# Editing a minibinder against a DUF4251 domain-containing protein

The starting design is a 65-residue, three-helix minibinder that rests mainly through its third helix on a DUF4251 domain-containing protein from Paracoccaceae.

Target sequence: MNFKKLSLISALALGLAGCNAETQQAMKDGLRSGTALERIAASGSFVVKSEQHLVERSKAQVMSALEDFSSRCLSVSVKYGRFPGDAATQIDYVPIFTNEDGTTRHVLFRKFGGHSTFVLGKGGKGFNAAVSTRIEPVNASSTKLTIAATVGLSSYVKTLVAATRGESIVCPKLP

Starting design: MSELDRQFAEAYEALESYVRQITGLNPDADVDSDEFQDAAETDPEARRLFEAYLDLQDRVLEQFA

Modelled complex:
Amino acid sequence: MNFKKLSLISALALGLAGCNAETQQAMKDGLRSGTALERIAASGSFVVKSEQHLVERSKAQVMSALEDFSSRCLSVSVKYGRFPGDAATQIDYVPIFTNEDGTTRHVLFRKFGGHSTFVLGKGGKGFNAAVSTRIEPVNASSTKLTIAATVGLSSYVKTLVAATRGESIVCPKLP
Amino acid sequence: MSELDRQFAEAYEALESYVRQITGLNPDADVDSDEFQDAAETDPEARRLFEAYLDLQDRVLEQFA
Repeated sequence: MNFKKLSLISALALGLAGCNAETQQAMKDGLRSGTALERIAASGSFVVKSEQHLVERSKAQVMSALEDFSSRCLSVSVKYGRFPGDAATQIDYVPIFTNEDGTTRHVLFRKFGGHSTFVLGKGGKGFNAAVSTRIEPVNASSTKLTIAATVGLSSYVKTLVAATRGESIVCPKLP
Repeated sequence: MSELDRQFAEAYEALESYVRQITGLNPDADVDSDEFQDAAETDPEARRLFEAYLDLQDRVLEQFA
């Protein structure tokens, strides 16, 4: 068994301890990690944007805030239909802390499901990173966030940043 | 830029333009994910454009998998 690959899966599985077997399998089927999303942002792609924030709170405070944000607002399903009478596209979100190469990330994973007639074949693709927040201490009282986000998730990113600063938040809409 | 990237950019522009049109926002107003989501919940054309945008977004991201 490959320890590095299992370590990534194990880090995700630790965040999945309360998830059913279907969700755990969908996480294993995913192809895009938080690190991969960061590489896409760095490539100059239109679909992933990067931004950085300095937060005047410790890494522990930031992570605690993100745990609260995740439990209150995330792990949702959204359904969209193309036309009246069509089976809807279902989008599931799962927020997970990961630790890849010694770097802590909070990653919002997204899985497409629903009717298999979509050209992209969204059913069966597994959970893939939609937003990756790299969490790096600058010193004991400040933390840098480096956020790679799929376009269309600006409300989520704004709310995540506000949460890490200890601001009062309203749960974001997820597309 | 690949053809798929171009298709995504066109889908995003079409979605943004349509949502701006139906909400009456001036050209300088920001239209972002909240406006897209709200429109898609209540307007069938906005929903169609939003779903096309999401489909193309995922296809572009798969190029990097």

Along binder helix 3, F50 lies against target Y80 and P175, Y53 and Q57 hydrogen-bond to the backbone of target V151, and V60, L61 and F64 cover a patch around target I40 and V47. Helix 1 brings F8 to target V47, while helix 2 reaches target Y80 and K173.

All structures and outcomes here come from computation, not from experiment. Each mutant is made from the baseline, the best design so far, and compared with it. Its edits carry forward only if it becomes the new baseline.

Mutant 1. Can I order R48V without worrying about losing binding? Result: Yes, binding is predicted to hold steady. Binder R48, in helix 3, has no lasting contact with the target, which may make its charge dispensable. The mutant's placement is uncertain, so that reading is tentative.

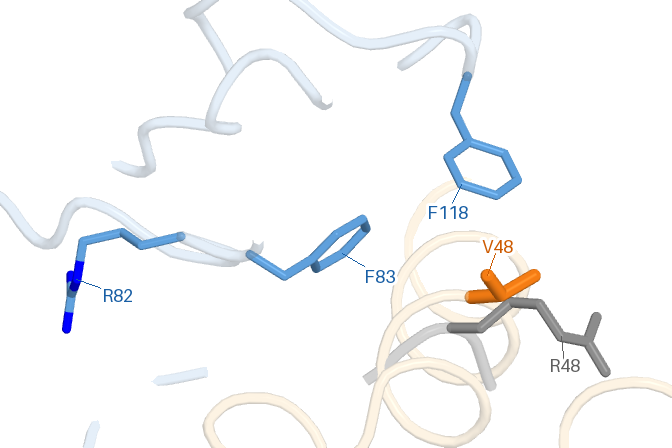
R48V near target R82, F83 and F118, with the old side chain gray, the new one orange and target residues blue. Here and below, any dashes link polar atoms that lie close in one sampled model; the text goes by what most predictions agree on, which may be fewer bonds.

Mutant 2. Does L56A leave the binder's affinity intact? Result: Yes, predicted affinity is intact. Neither leucine nor alanine at this helix 3 position steadily engages the target. Contacts appear elsewhere, including a hydrogen bond from binder D5 to target S45, but bring no clear benefit.

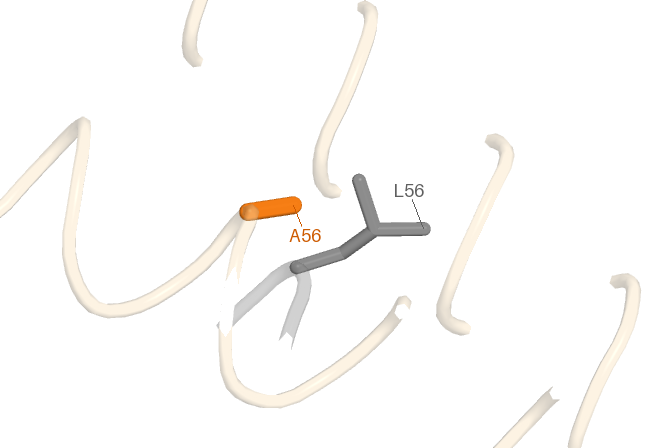
L56A, with no target residue close enough to be drawn.

Mutant 3. Is D38L with L54V likely to harm binding? Result: No, the pair is predicted to be neutral. In helix 2, binder D38 gives up a salt bridge to target K173, which leucine only grazes. In helix 3, the shorter valine loses L54's faint contact with target I91, F112 and L120. The salt bridge seems dispensable, though a new hydrogen bond from binder D5 to target S45 may compensate.

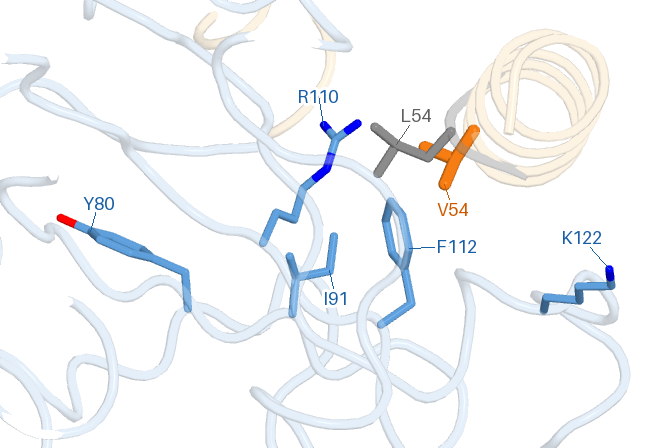
L54V with target Y80, I91, R110, F112 and K122.

Mutant 4. Does L61F give better affinity than the baseline has? Result: No, predicted affinity is poorer. Binder L61, late in helix 3, nestles against target R32, I40 and V47, and the mutant cannot be placed reliably. Phenylalanine is also hydrophobic, so the likely problem is the fit of its larger, rigid ring.

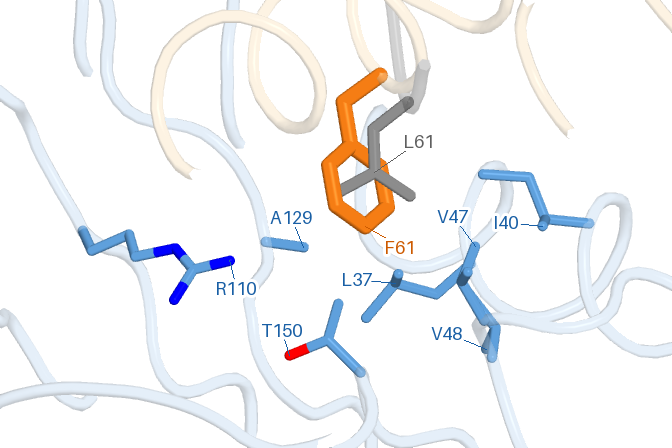
L61F among target L37, I40, V47, V48 and T150.

Mutant 5. Can I order L54Q with L61N and expect to keep binding? Result: No, binding is predicted to drop. Both helix 3 leucines become polar amides, and no dependable binding arrangement emerges. Losing the nonpolar cover over target I40 and V47 is a plausible cause, but either edit could contribute.

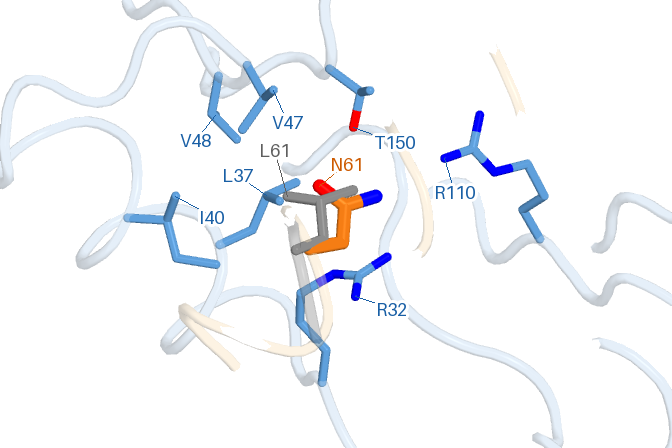
L61N, laid onto the earlier design's pose, near target R32, I40 and V47.

Mutant 6. Does L54V with L61Q leave affinity intact? Result: No, predicted affinity drops. The new contacts cannot be assigned with confidence. Because L54V is tolerated in mutant 3, suspicion falls on L61Q, whose amide probably suits target I40 and V47 less well than leucine does.

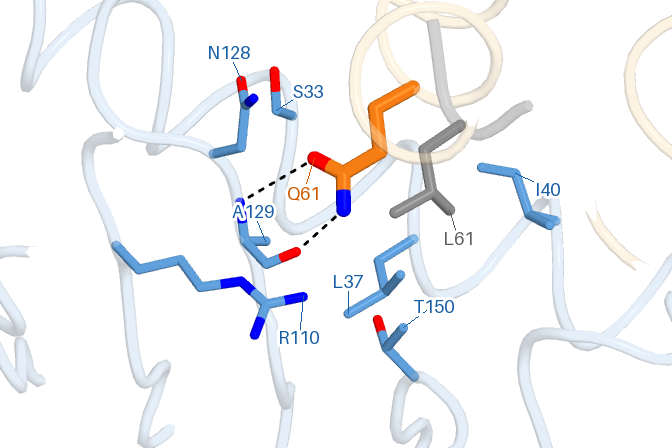
L61Q near target L37, I40, R110, N128 and T150.

Mutant 7. Is E51D likely to harm binding? Result: No, it is predicted to be neutral. Binder E51, in helix 3, has no steady partner in this baseline, so shortening it while keeping the charge may cost little. How the mutant docks remains unclear.

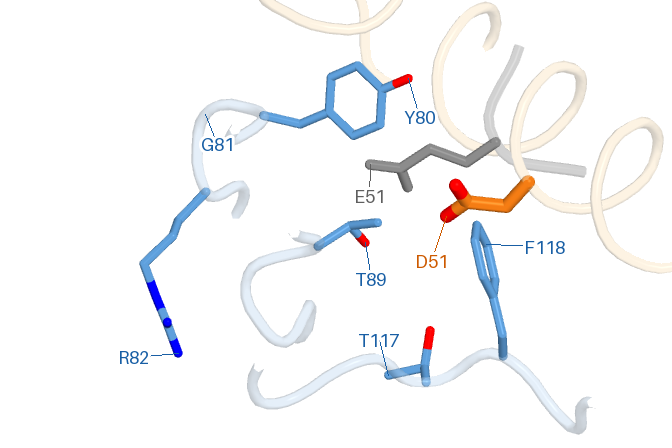
E51D near target Y80, G81, R82 and T89.

Mutant 8. Does E51Y improve on the baseline's affinity? Result: No, computed affinity is about equal. An aromatic ring could offer more packing surface than the unengaged glutamate, but there is no trustworthy placement to show it finding a partner. The position appears tolerant of quite different side chains.

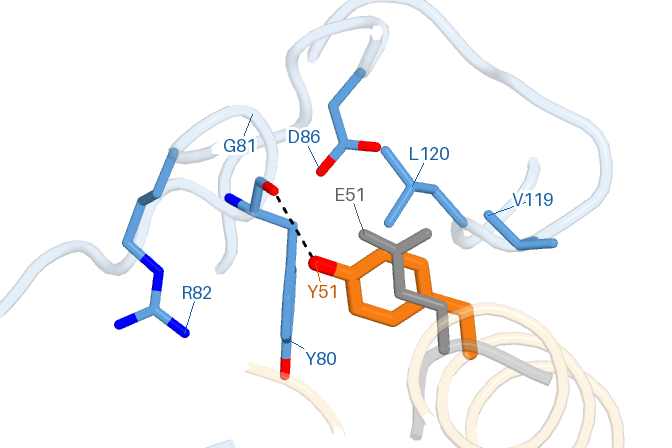
E51Y near target Y80, R82, D86 and L120.

Mutant 9. Can I order D34S with D55Y without losing binding? Result: Yes, binding is expected to hold. In the baseline, binder D34 in helix 2 brushes target S155 and K173, and D55 in helix 3 leans on target L120. Neither carboxylate seems essential here, although the replacements' contacts are unresolved.

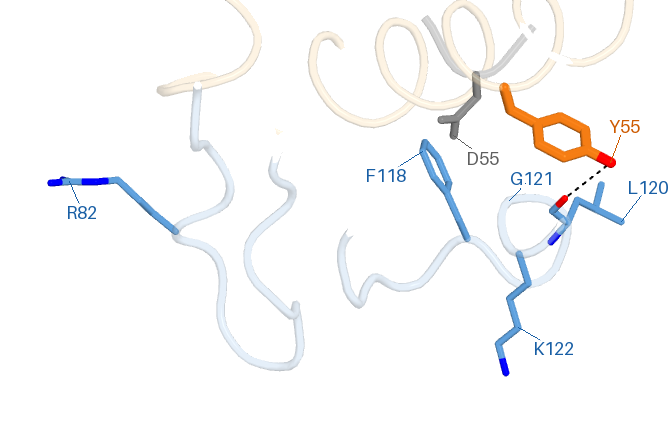
D55Y beside target R82, F118, L120 and K122.

Mutant 10. Does F50D with F64D preserve affinity? Result: No, modelled affinity falls. Binder F50 covers target Y80 and P175, while F64, at the end of helix 3, meets target I40 and S45. The mutant finds no convincing fit. Burying charges against largely nonpolar surfaces is probably costly, though the two edits' shares cannot be separated.

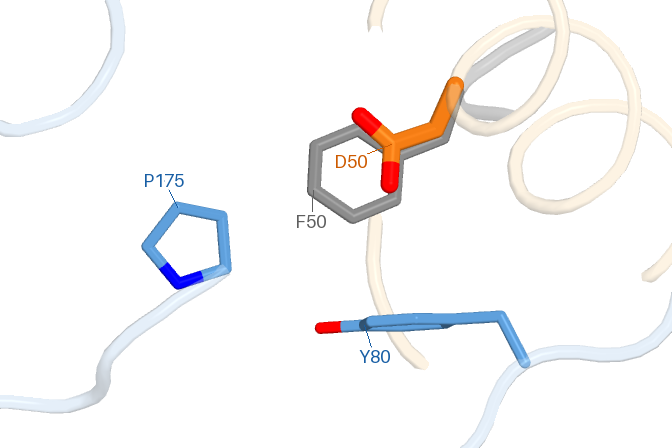
F50D, laid onto the earlier design's pose, with target Y80 and P175.

Mutant 11. Is Q37R with F64H likely to harm binding? Result: No, it is predicted to be beneficial, and this mutant becomes the baseline. In helix 2, Q37 lies against target Y80 and K173; the longer arginine reaches target V78 and hydrogen-bonds to the backbone of L174. Histidine keeps a ring against target I40 and S45. Binder E41 and R47 also gain contact with target Y80, and binder P44 with target F83. Arginine's reach is an appealing explanation, but neither edit is tested alone.

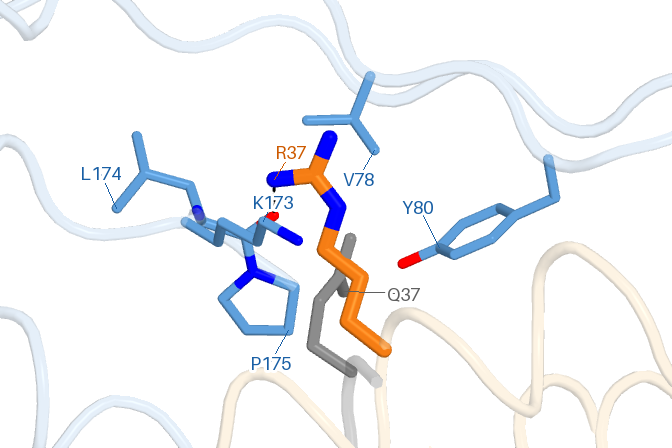
Q37R with target V78, Y80, K173, L174 and P175.

Mutant 12. Does F50N with V60M give better affinity than the baseline has? Result: No, predicted affinity is far poorer. These helix 3 edits alter the side chains facing target Y80 and P175, and target V47, respectively, and leave the docking uncertain. As in mutant 10, a small polar residue at binder position 50 accompanies a loss, but the longer methionine may also fit badly.

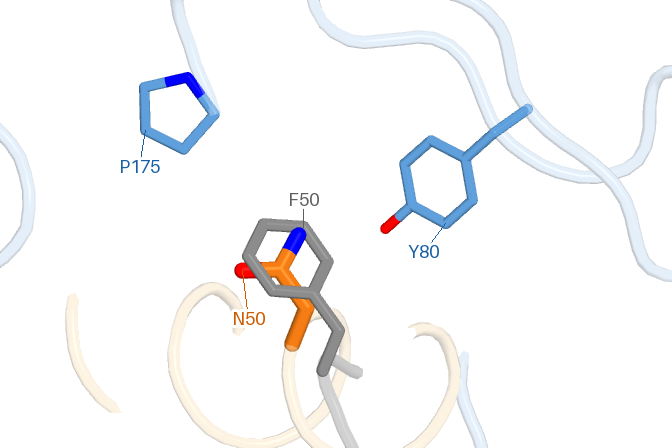
F50N beside target Y80 and P175.

Mutant 13. Can I order A9K without worrying about binding? Result: Yes, predicted binding stays level. In helix 1, alanine only skims target F46, whereas lysine's long chain lies against it, now joined by binder Y12. Losses may offset the gains: binder A40 and E41 leave target Y80, and binder E51 loses a hydrogen bond to target T89.

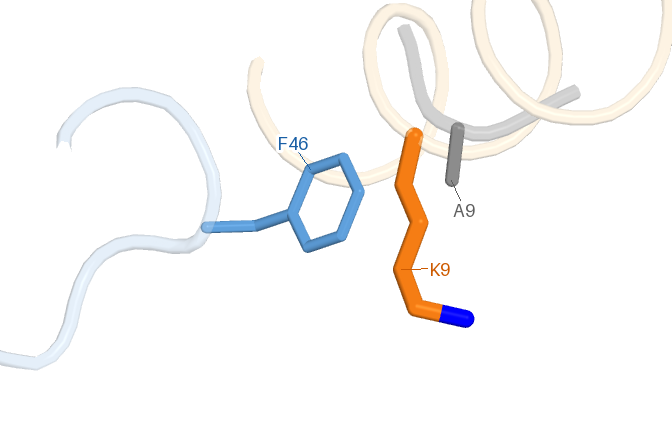
A9K beside target F46.

Mutant 14. Does R37Q with H64P leave affinity intact? Result: No, predicted affinity drops sharply. The reversion removes the arginine that engages target V78 and L174, and proline replaces the ring on target I40 and S45. No reliable complex is obtained. Proline lacks a backbone amide hydrogen and may fray the end of helix 3, but both edits could matter.

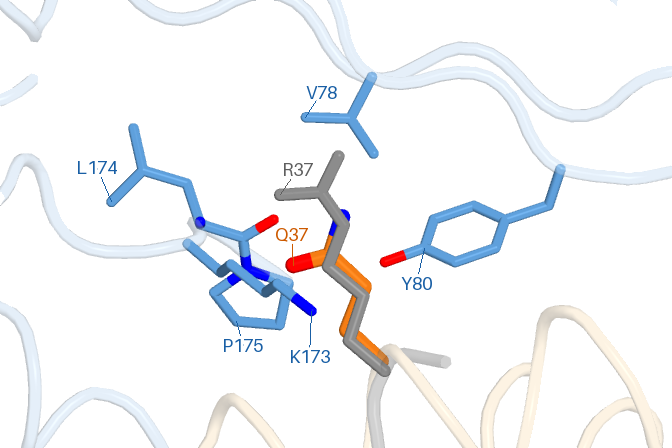
R37Q with target V78, Y80, K173, L174 and P175.

Mutant 15. Is E62Q likely to harm binding? Result: No, the computed effect is neutral. Binder E62, in helix 3, grazes the target loop from G121 to G123, and glutamine is just as loosely associated with target R32, G123 and N128. Charge seems to matter little at this edge.

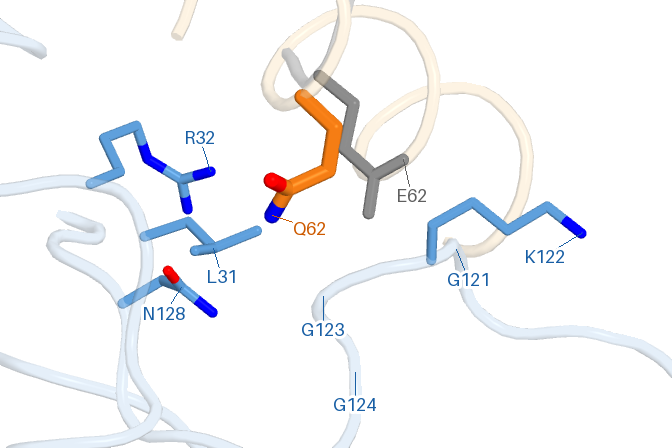
E62Q near target R32, G121, K122, G123 and N128.

Mutant 16. Does F50L give better affinity than the baseline has? Result: Yes, predicted affinity is far better, making this the new baseline. Leucine keeps the same partners, target Y80 and P175. Elsewhere, binder Y12 meets target G152, binder S33 hydrogen-bonds to the backbone of target K173, and binder D34 to target S155. A smaller side chain that is still hydrophobic may let the neighboring surfaces settle closer together.

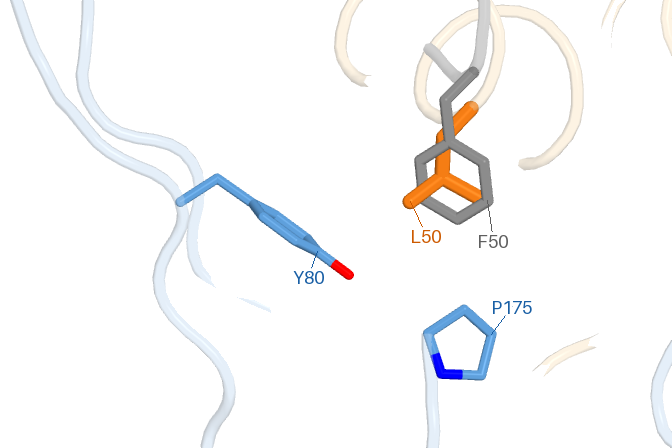
F50L beside target Y80 and P175.

Mutant 17. Can I order F8L and expect to keep binding? Result: No, binding is predicted to weaken. From helix 1, F8 spans target F46, V47 and V151, while leucine reaches only V47. Binder V60 also loses target V47, though binder L61 gains target N128. The ring's breadth seems necessary to bridge these two target loops.

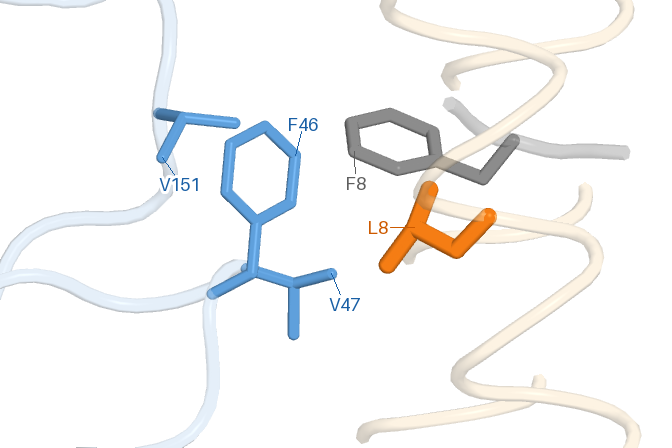
F8L with target F46, V47 and V151.

Mutant 18. Does R37A preserve affinity? Result: No, modelled affinity drops. In this baseline, binder R37 stretches across target V78, Y80 and K173 to P175, and hydrogen-bonds to the backbone of L174. Alanine retains only packing with target K173 and P175, and binder D34 loses its contact with target K173. This single edit supports a role for arginine's length and hydrogen bonding.

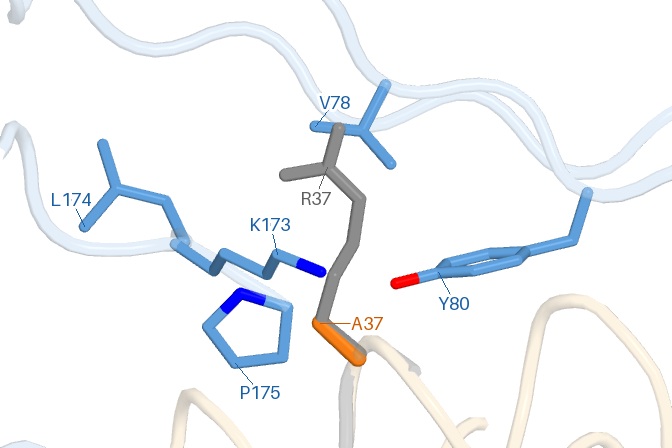
R37A with target V78, Y80, K173, L174 and P175.

Mutant 19. Is A9K with D43V likely to harm binding? Result: No, it is predicted to help, and both edits enter the baseline. Binder position 9 contacts target F46 before and after, while V43, in a loop, just brushes target F83 where aspartate has no steady partner. Binder D30 gains hydrogen bonds to target S154, as binder D32 and S33 lose bonds to target S154, G152 and K173. A9K alone is neutral on an earlier baseline, so D43V or the combination may be responsible; the local contacts do not explain the gain.

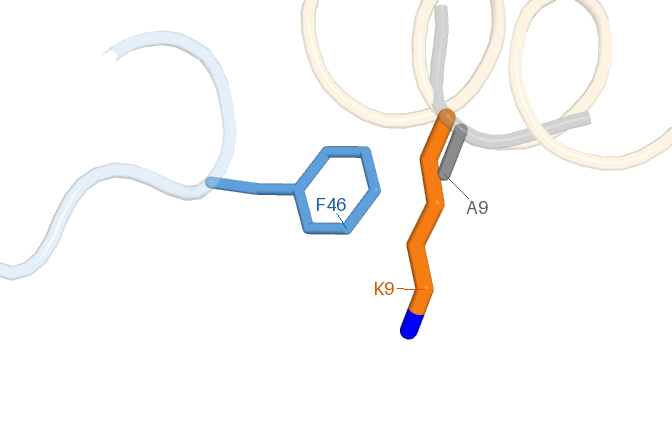
A9K next to target F46.

The best design overall is mutant 19, which carries A9K, Q37R, D43V, F50L and F64H. It is predicted to bind far better than the starting design, and its interface is modelled with confidence.

Final design: MSELDRQFKEAYEALESYVRQITGLNPDADVDSDEFRDAAETVPEARRLLEAYLDLQDRVLEQHA

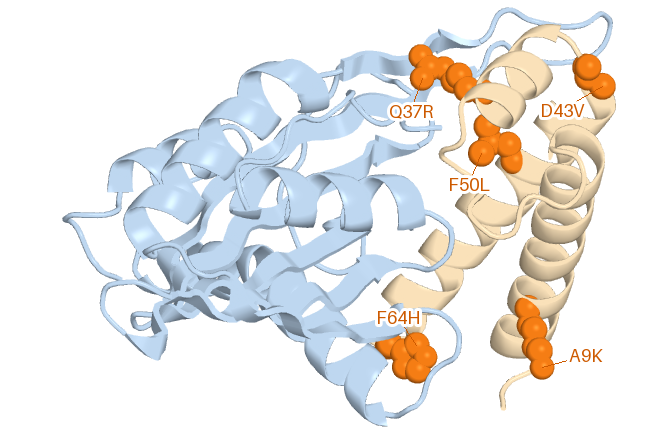
The whole final complex, with the target pale blue, the binder pale orange and side chains that differ from the start as orange spheres.

Around target Y80 and P175, the predictions favor a medium-sized hydrophobic residue at binder position 50, leucine over phenylalanine, and arginine at binder position 37 to reach the backbone of target L174. Around target F46, V47, T150 and V151, they favor a broad aromatic ring at binder position 8 and leucine at 61. Histidine or phenylalanine at binder position 64 can cover target I40.

Polar contacts complete the modelled interface: binder Y53 and Q57 bond to the backbone of target V151, binder D58 pairs with target R110, and the binder loop from D28 to D32 follows target G152 to K158. These positions are not edited, so their importance is inferred from structure alone. Binder positions 34, 38, 48, 51, 55, 56 and 62 tolerate the edits tried.

The predictions argue against shrinking binder F8 or R37, and against an aromatic ring at binder position 61. With less certainty, since the evidence comes from paired edits, they also disfavor amides at 61, small polar or acidic residues at 50, methionine at 60, and aspartate or proline at 64.